Replacing residues in a minibinder against a Bacteroidota response regulator

The target is a two-component system response regulator from Bacteroidota, possibly just one domain of it: MNKIKCIIVDDEPLAQDVISDYIERLDFLAEVGRFDDALSAIKFLNNESVDLIFLDIQMPMLDGINFLKALSHPPTVIFTTAHRHYAVDGFELNAVDYLVKPIPFYRFVQAIEKIKERTNTTTQIIEDTNAAFFKVENKKIKVHYIDILFIESLKDYIKVVLKDRSFVTYQTLSGVLALLPDTHFVQIHKSFVINYQYVNAIEGNMLTIEEHSIPIGRSYRENAMKKIYLTGKKGWR

The starting design is a 74-residue minibinder: SFLEDLIEELEESGTDNEAGIEYLKILDRYVKKGKLKNPKHAKEFSKYAKMNYEQGDLTKKQYKEILEYIEEQQ

Co-folded model of the target and the binder:
Amino acid sequence: MNKIKCIIVDDEPLAQDVISDYIERLDFLAEVGRFDDALSAIKFLNNESVDLIFLDIQMPMLDGINFLKALSHPPTVIFTTAHRHYAVDGFELNAVDYLVKPIPFYRFVQAIEKIKERTNTTTQIIEDTNAAFFKVENKKIKVHYIDILFIESLKDYIKVVLKDRSFVTYQTLSGVLALLPDTHFVQIHKSFVINYQYVNAIEGNMLTIEEHSIPIGRSYRENAMKKIYLTGKKGWR
Amino acid sequence: SFLEDLIEELEESGTDNEAGIEYLKILDRYVKKGKLKNPKHAKEFSKYAKMNYEQGDLTKKQYKEILEYIEEQQ
């Protein structure tokens, strides 16, 4: 049976030992390295095959995002952090989960189950990857991605526009984009991320979703059109 | 020992403090191996005890007792 090859990147020995103990309890995981700095981890990743990284966001000189971008075949990432707010703000990578320290074993298992389900082709994984939780005032609201039309940046907040309603939450646009599947969402403007399956029309620098007209930013246009036209290939003519 | 008794108490209480219990089990292992003499380890365990207390997983008394124990083991 092929084991999932894991490394741990964290400059705290206790944090490494906690994760290592948890890996040892699951017979389909194999710890193949531990690193207390990004440079050592990069060197190992360039020479060895790794499936999964447990990466501490709060390491000194945190270049964790940057070193993963340098890899030709980046492994799956689970972030670890001492701060709940960091888990929300670290969205530039396709992280599977965020583990807030101190990490209970059941949370570790939940994160690992998301990875196992992603290697399956079954539709049951879709429920976990098809929704996100958003903090609205003093509660968390589960929102299915299919219900999101677009997201607008409002200074320190974002407005999430659904088919039937909208809400405002404290979040960055780049942060929410990291939570969203890139198969359905693209940034088209410094202030707008859209669900491109709902695009009704494109006219000049404007894009229409239902009755909403949304501007396309010049620097975003090429990437946005690439993604939109891939989904609309059949009906171009 | 203190840690073994505390761990048993927490496990029997039926609270959802699984992370606190795991960290105490690792602390007990470190103490038995003499690893807590490294002040970096002592600081790490004190940090996580504080986090567990702030999350409501430890009482103030339990938190203070853990801090005193860590200091005694250095």

The site on the target includes a helical stretch with hydrophobic Pro13, Leu14, Ala15, Val18 and Tyr22 alongside charged Asp17, Asp21 and Arg25. Loops contribute Asp11, Glu12, Ala82, Arg84 and Lys101 through Pro104, followed by Phe105 and Tyr106 in another helix.

Every structure and outcome here comes from computer prediction, with nothing measured in the laboratory. Each variant is compared with the best design so far, called the reference. At first this is the starting design, which cannot be placed reliably on the target.

Problem: Is Ile26Val, in the binder's second helix, predicted to harm or help the complex?

Solution: It helps greatly. The binder now has a defined position, with Val26 resting against target Leu14 and Asp17. Valine is one carbon smaller than isoleucine and may ease crowding, though there are no reliable earlier contacts to compare. This variant becomes the reference.

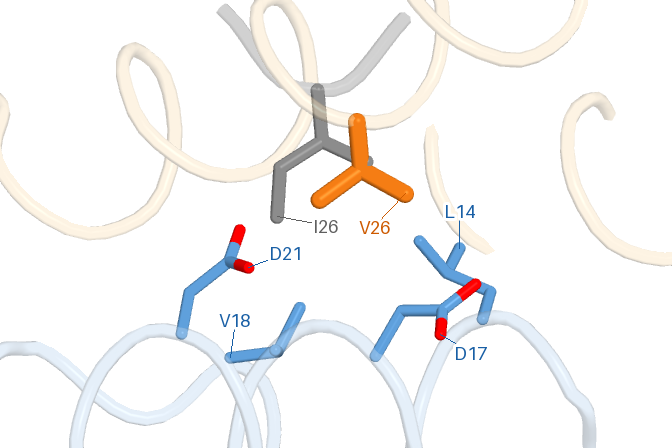
Ile26Val near target Leu14, Asp17, Val18 and Asp21, with the old side chain gray, the new one orange and target residues blue. In every panel, a dashed line is a polar contact in that particular model; some don't hold up in repeat predictions, and the text doesn't count them.

Problem: How does predicted affinity change with Tyr48Trp, in the binder's third helix?

Solution: It falls sharply. Tyr48 hydrogen-bonds to target Glu12 and lies against Glu12, Leu14 and Lys101, whereas the tryptophan variant has no dependable placement. The larger ring lacks tyrosine's hydroxyl and probably suits this partly polar spot poorly. Tyr48 stays.

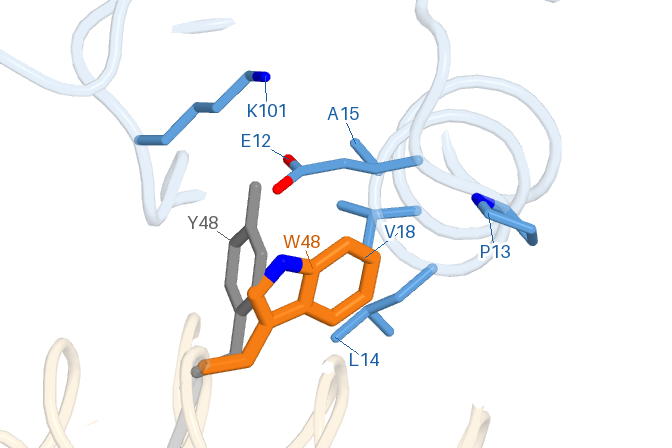
Tyr48Trp laid onto the earlier design's pose, near target Glu12, Leu14 and Lys101.

Problem: Is Phe45Ser, in the third helix, a good or bad idea for predicted binding?

Solution: A good idea, as predicted affinity rises. Phe45 presses against target Leu14, which serine only grazes. Meanwhile binder Val26 reaches target Val18, and binder Tyr30 settles against Leu14 and hydrogen-bonds to its backbone. Removing the bulky ring seems to let the second helix sit better. Ser45 joins the reference.

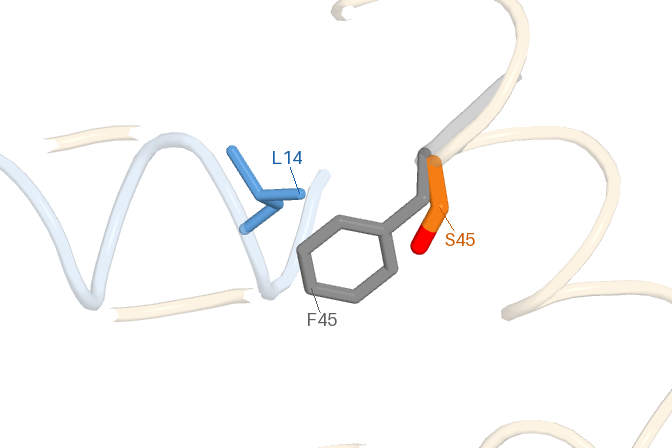
Phe45Ser beside target Leu14.

Problem: Would Glu22Lys, in the second helix, be harmful or helpful to the modelled complex?

Solution: Very harmful. Glu22 lies against target Val18, Asp21 and Tyr22 and forms a salt bridge with Arg25. With lysine, the binder's position becomes uncertain. Reversing the charge could relieve repulsion from Asp21, but the attraction to Arg25 apparently matters more. Glu22 is kept.

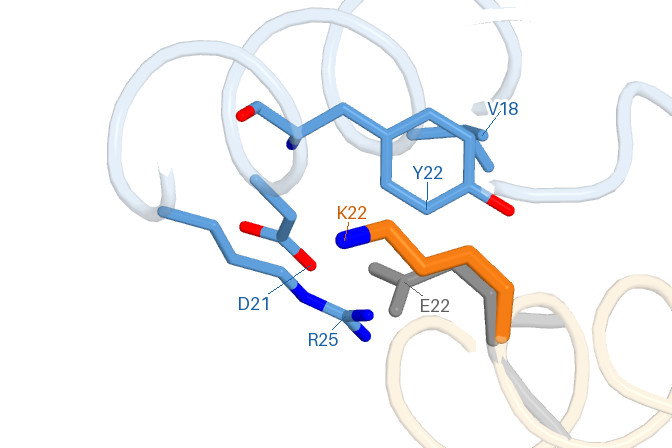
Glu22Lys laid onto the earlier design's pose, near target Val18, Asp21, Tyr22 and Arg25.

Problem: What happens to predicted affinity with Arg29Tyr, further along the second helix?

Solution: It drops steeply. Arg29 forms a salt bridge with target Asp21, and the tyrosine variant cannot be positioned with confidence. A neutral ring offers no charge to pair with the aspartate, which likely contributes to the loss. The reference keeps Arg29.

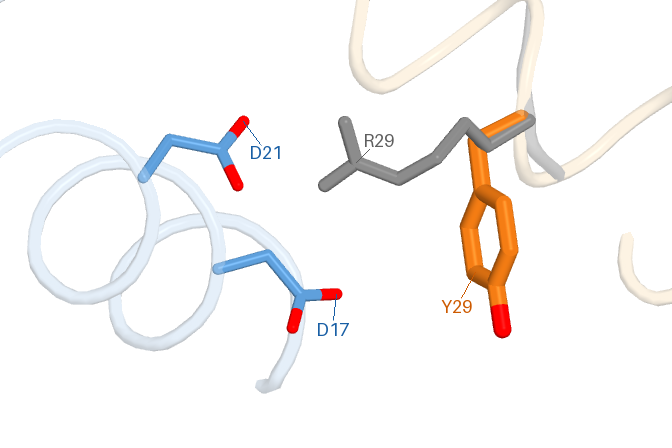
Arg29Tyr laid onto the earlier design's pose, near target Asp17 and Asp21.

Problem: Is Val26Ile, which restores the binder's original residue, a good or bad move for predicted binding?

Solution: A good move, with a gain in predicted affinity. Both side chains touch target Leu14, Asp17 and Val18, so the contacts alone do not explain it. Isoleucine's extra carbon may be useful now that binder position 45 is small, suggesting that a residue's worth depends on its surroundings. Ile26 is carried forward with Ser45.

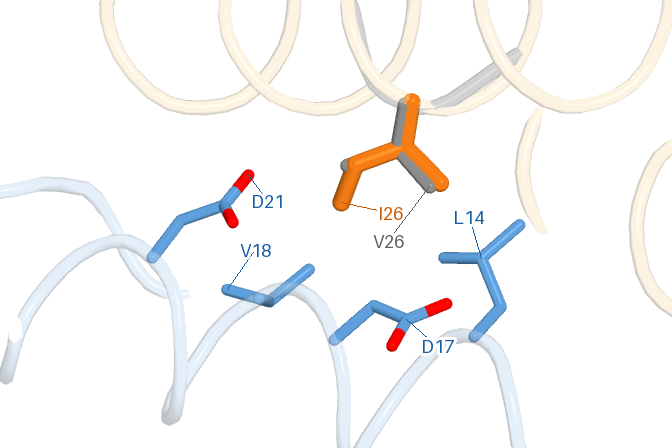
Val26Ile near target Leu14, Asp17, Val18 and Asp21, with the old binder laid onto the new pose.

Problem: With Ser45 and Ile26 in the binder, is Tyr48Trp predicted to harm or help?

Solution: It does considerable harm. Tryptophan keeps contact with target Leu14 and spreads onto Ala15, Val18, Lys101 and Pro102, but gives up tyrosine's hydrogen bond to Glu12. Binder Ile26 also leaves Leu14. Broader contact evidently fails to make up for these losses, and Tyr48 remains.

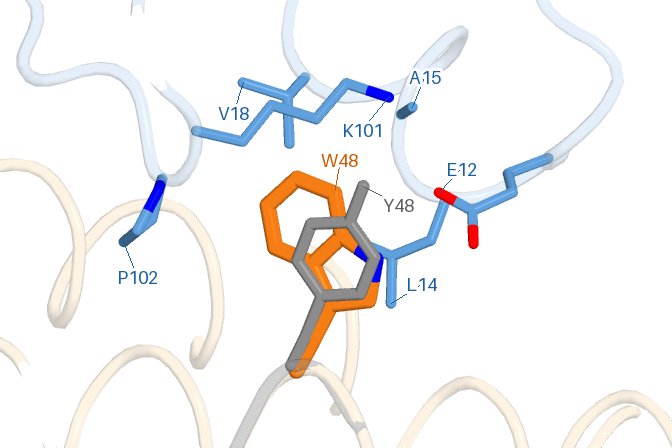
Tyr48Trp among target Glu12, Leu14, Ala15, Val18, Lys101 and Pro102.

Problem: Which way does predicted affinity move with Glu44Asn, in the third helix?

Solution: Down, by a large margin. Glu44 lies along target Glu12, Pro13 and Leu14 and hydrogen-bonds to the Leu14 backbone. Asparagine retains that bond and the Pro13 contact, and binder Tyr48 reaches Ala15, but the rest of Glu44's packing disappears. Glutamate's longer reach seems to outweigh its like-charge proximity to Glu12. The replacement is dropped.

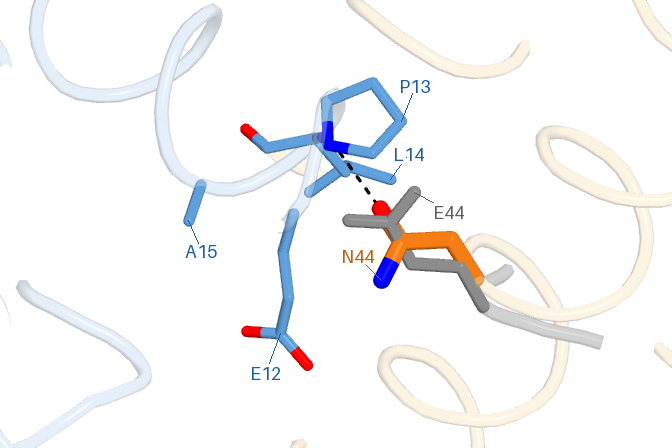
Glu44Asn near target Glu12, Pro13, Leu14 and Ala15.

Problem: Is His41Tyr, also in the third helix, a good or bad idea for modelled binding?

Solution: Good, since predicted affinity improves. Both rings rest on target Pro13, and binder Lys40 now touches that proline too. Aromatic rings often stack well against proline, and tyrosine's larger face may cover it better. This variant is the new reference.

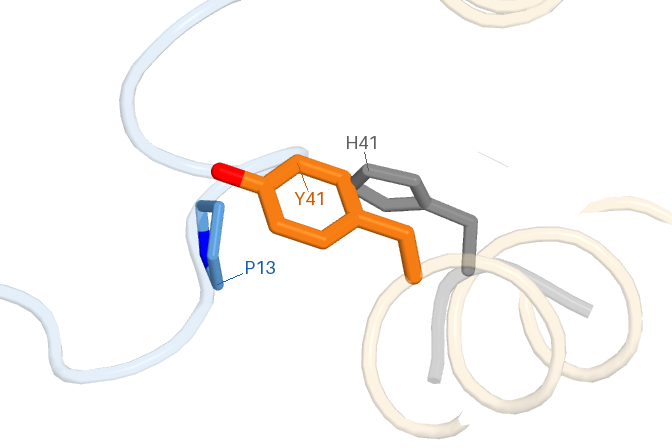
His41Tyr beside target Pro13.

Problem: Does Ile26Leu, in the second helix, help or harm the predicted complex?

Solution: It harms it badly. In this reference Ile26 touches target Asp17 and Val18, while leucine touches Leu14 and Asp17. Binder Glu22 also comes away from Val18 and Asp21, and new contacts elsewhere, such as binder Glu18 with target Phe105, do not compensate. Isoleucine and valine both branch next to the backbone, a shape that may fit here better than leucine's. Ile26 stays.

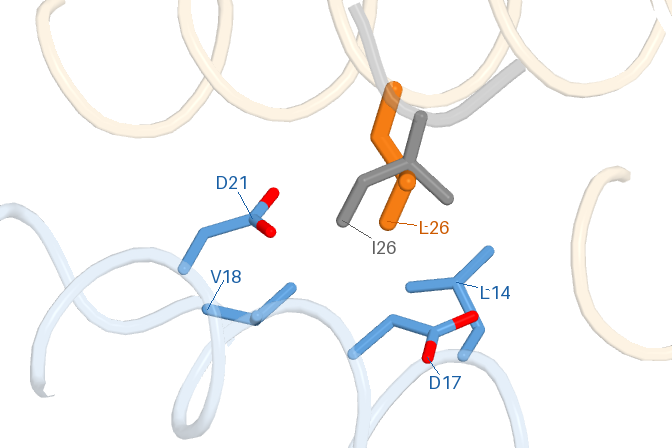
Ile26Leu near target Leu14, Asp17, Val18 and Asp21.

Problem: How does predicted affinity respond to Tyr30Phe, in the second helix?

Solution: It falls a long way. Tyr30 leans on target Leu14 and hydrogen-bonds to both the Leu14 backbone and Asp17. The phenylalanine variant has no reliable binding position. Only the hydroxyl is removed, which points to those hydrogen bonds as an anchor. Tyr30 is retained.

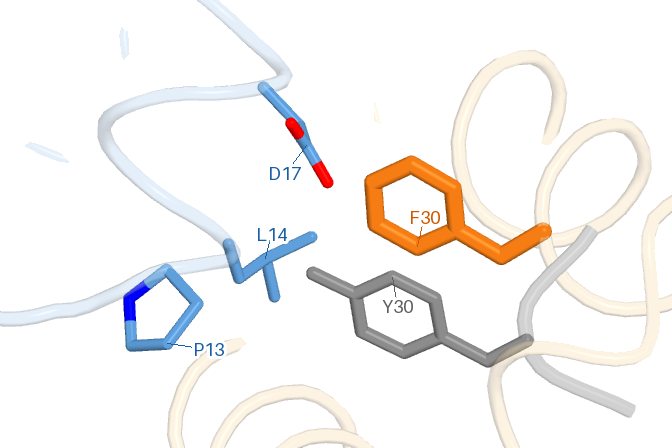
Tyr30Phe near target Pro13, Leu14 and Asp17.

Problem: Is Asn52Asp, in the third helix, a good or bad choice for predicted binding?

Solution: A bad one, as predicted affinity drops sharply. Asn52 sits against target Pro102, which aspartate hardly reaches. The second helix gains some contacts, but binder Glu18 loses its hydrogen bond to the target's Tyr106 backbone and binder Glu22 leaves Val18. The two side chains are similar in size, so a negative charge beside the nonpolar proline is a plausible cause. Asn52 stays.

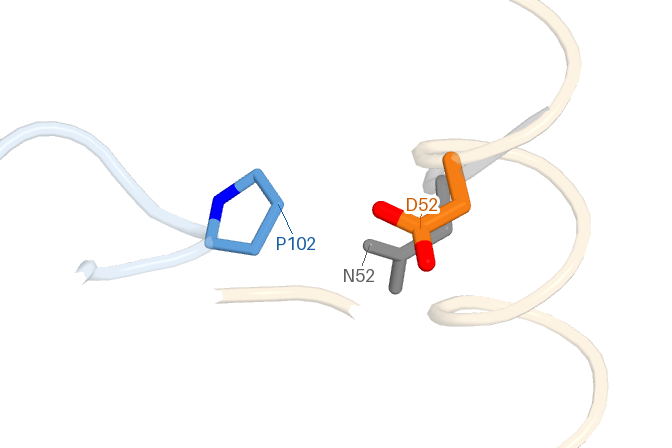
Asn52Asp beside target Pro102, with the old binder laid onto the new pose.

Problem: Is Ser45Leu, in the third helix, harmful or helpful to the computed complex?

Solution: Strongly harmful. Leucine makes fuller contact with target Leu14 than serine does, but the binder shifts. Binder Glu18 loses its hold on target Pro104 and the backbone of Phe105 and Tyr106, forming a different hydrogen bond to Tyr106, while binder Glu22 moves against Pro104 and Tyr106. As with phenylalanine, bulk here seems to interfere with how the binder sits. Ser45 is kept.

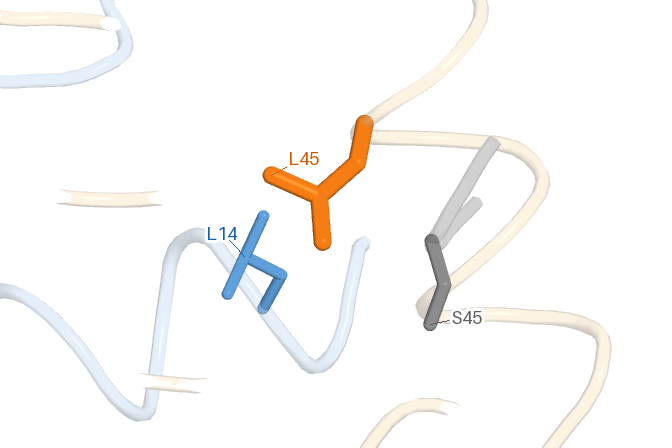
Ser45Leu beside target Leu14.

Problem: What does Arg29Val, in the second helix, do to predicted affinity?

Solution: It lowers it. The salt bridge to target Asp21 is gone, and the short, nonpolar valine makes no consistent contact with the target. Together with the tyrosine result, this suggests a need for a long, positive side chain. The reference is unchanged.

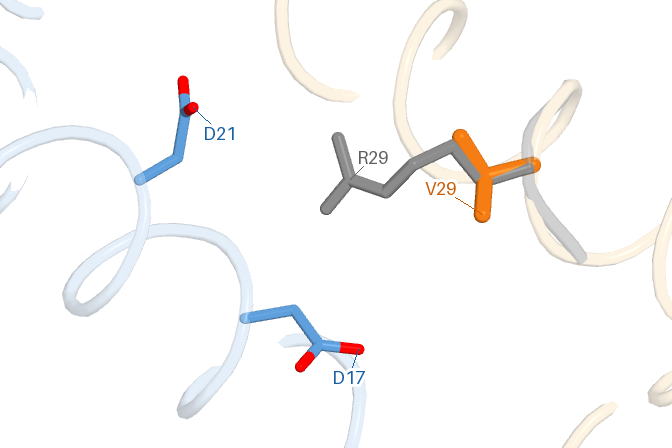
Arg29Val near target Asp17 and Asp21.

Problem: Is Glu22Phe, in the second helix, a good or bad idea for predicted binding?

Solution: Bad, with a steep fall in predicted affinity. The ring lies against target Tyr22 and Arg25 but gives up glutamate's salt bridge and its contacts with Val18 and Asp21. Binder Glu44 and Tyr48 pick up contacts with target Ala15, while Tyr48 loses its hydrogen bond to Glu12. As with lysine, the missing negative charge opposite Arg25 is a likely cause. Glu22 remains.

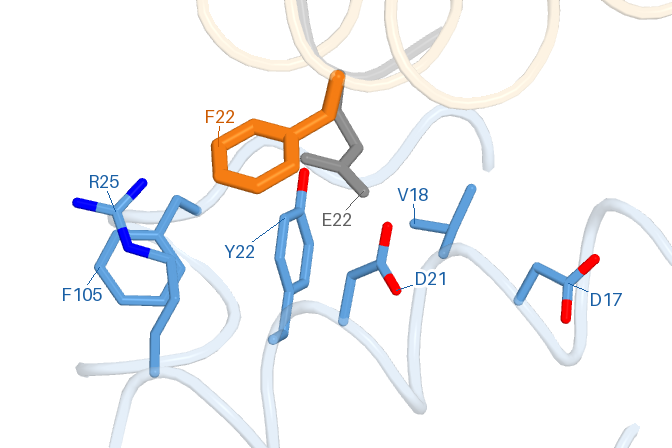
Glu22Phe near target Val18, Asp21, Tyr22 and Arg25.

Problem: Is Tyr23Ile, in the second helix, predicted to help or harm the complex?

Solution: It harms it. Isoleucine keeps tyrosine's contact with target Leu14 and adds Pro102, but binder Asn52 loses Pro102. Binder Tyr48 and Met51 gain contacts with target Glu12 and Ala82, respectively. This mixed exchange does not clearly explain the decline. Tyr23 is kept.

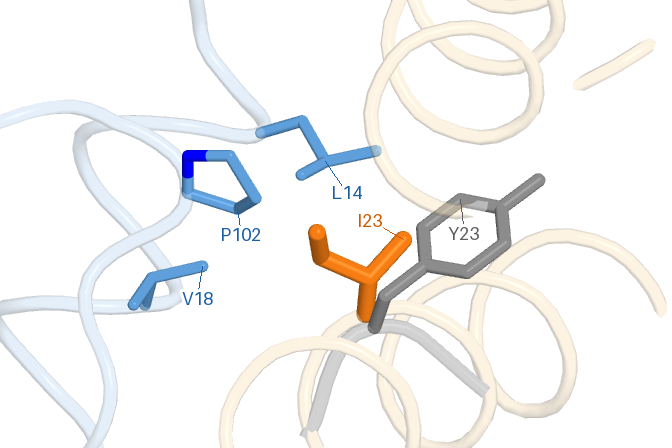
Tyr23Ile near target Leu14, Val18 and Pro102.

The best design overall carries His41Tyr and Phe45Ser, with position 26 back at isoleucine. It is predicted to bind far better than the start, and its interface is modelled with confidence.

Its sequence is: SFLEDLIEELEESGTDNEAGIEYLKILDRYVKKGKLKNPKYAKESSKYAKMNYEQGDLTKKQYKEILEYIEEQQ

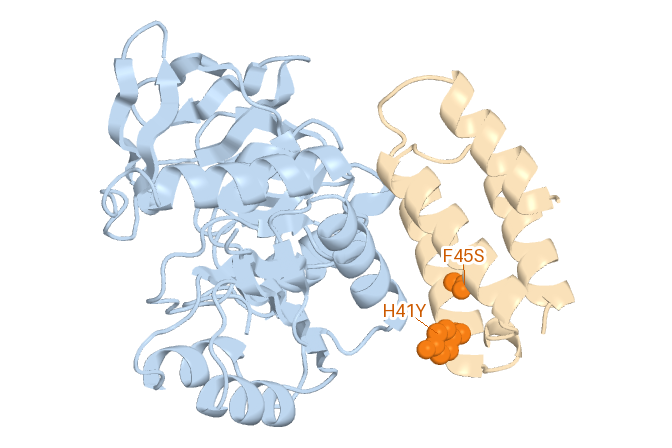
The final complex, with the target pale blue, the binder pale orange and side chains that differ from the start as orange spheres.

The predictions favor a binder whose second and third helices meet around target Leu14. In the second helix, they favor Glu22 opposite target Arg25, Arg29 opposite Asp21, and a Tyr30 hydroxyl bonding to Asp17 and the Leu14 backbone. Tyr23 suits Leu14, and Ile26 suits Asp17 and Val18 when position 45 is small. Binder Glu18 also bonds to the backbone of target Phe105 and Tyr106, though no replacement tests it.

In the third helix, the predictions favor Tyr41 over target Pro13, a long Glu44 along Glu12 and Pro13, a small Ser45 near Leu14, Tyr48 bonding to Glu12, and neutral Asn52 against Pro102. They argue against bulk at binder position 45, tryptophan at 48, leucine at 26, isoleucine at 23, a shorter side chain at 44 and a negative charge at 52. They also discourage giving up either charge at 22 and 29 or the hydroxyl at 30, and they show that added hydrophobic contact need not make a better design.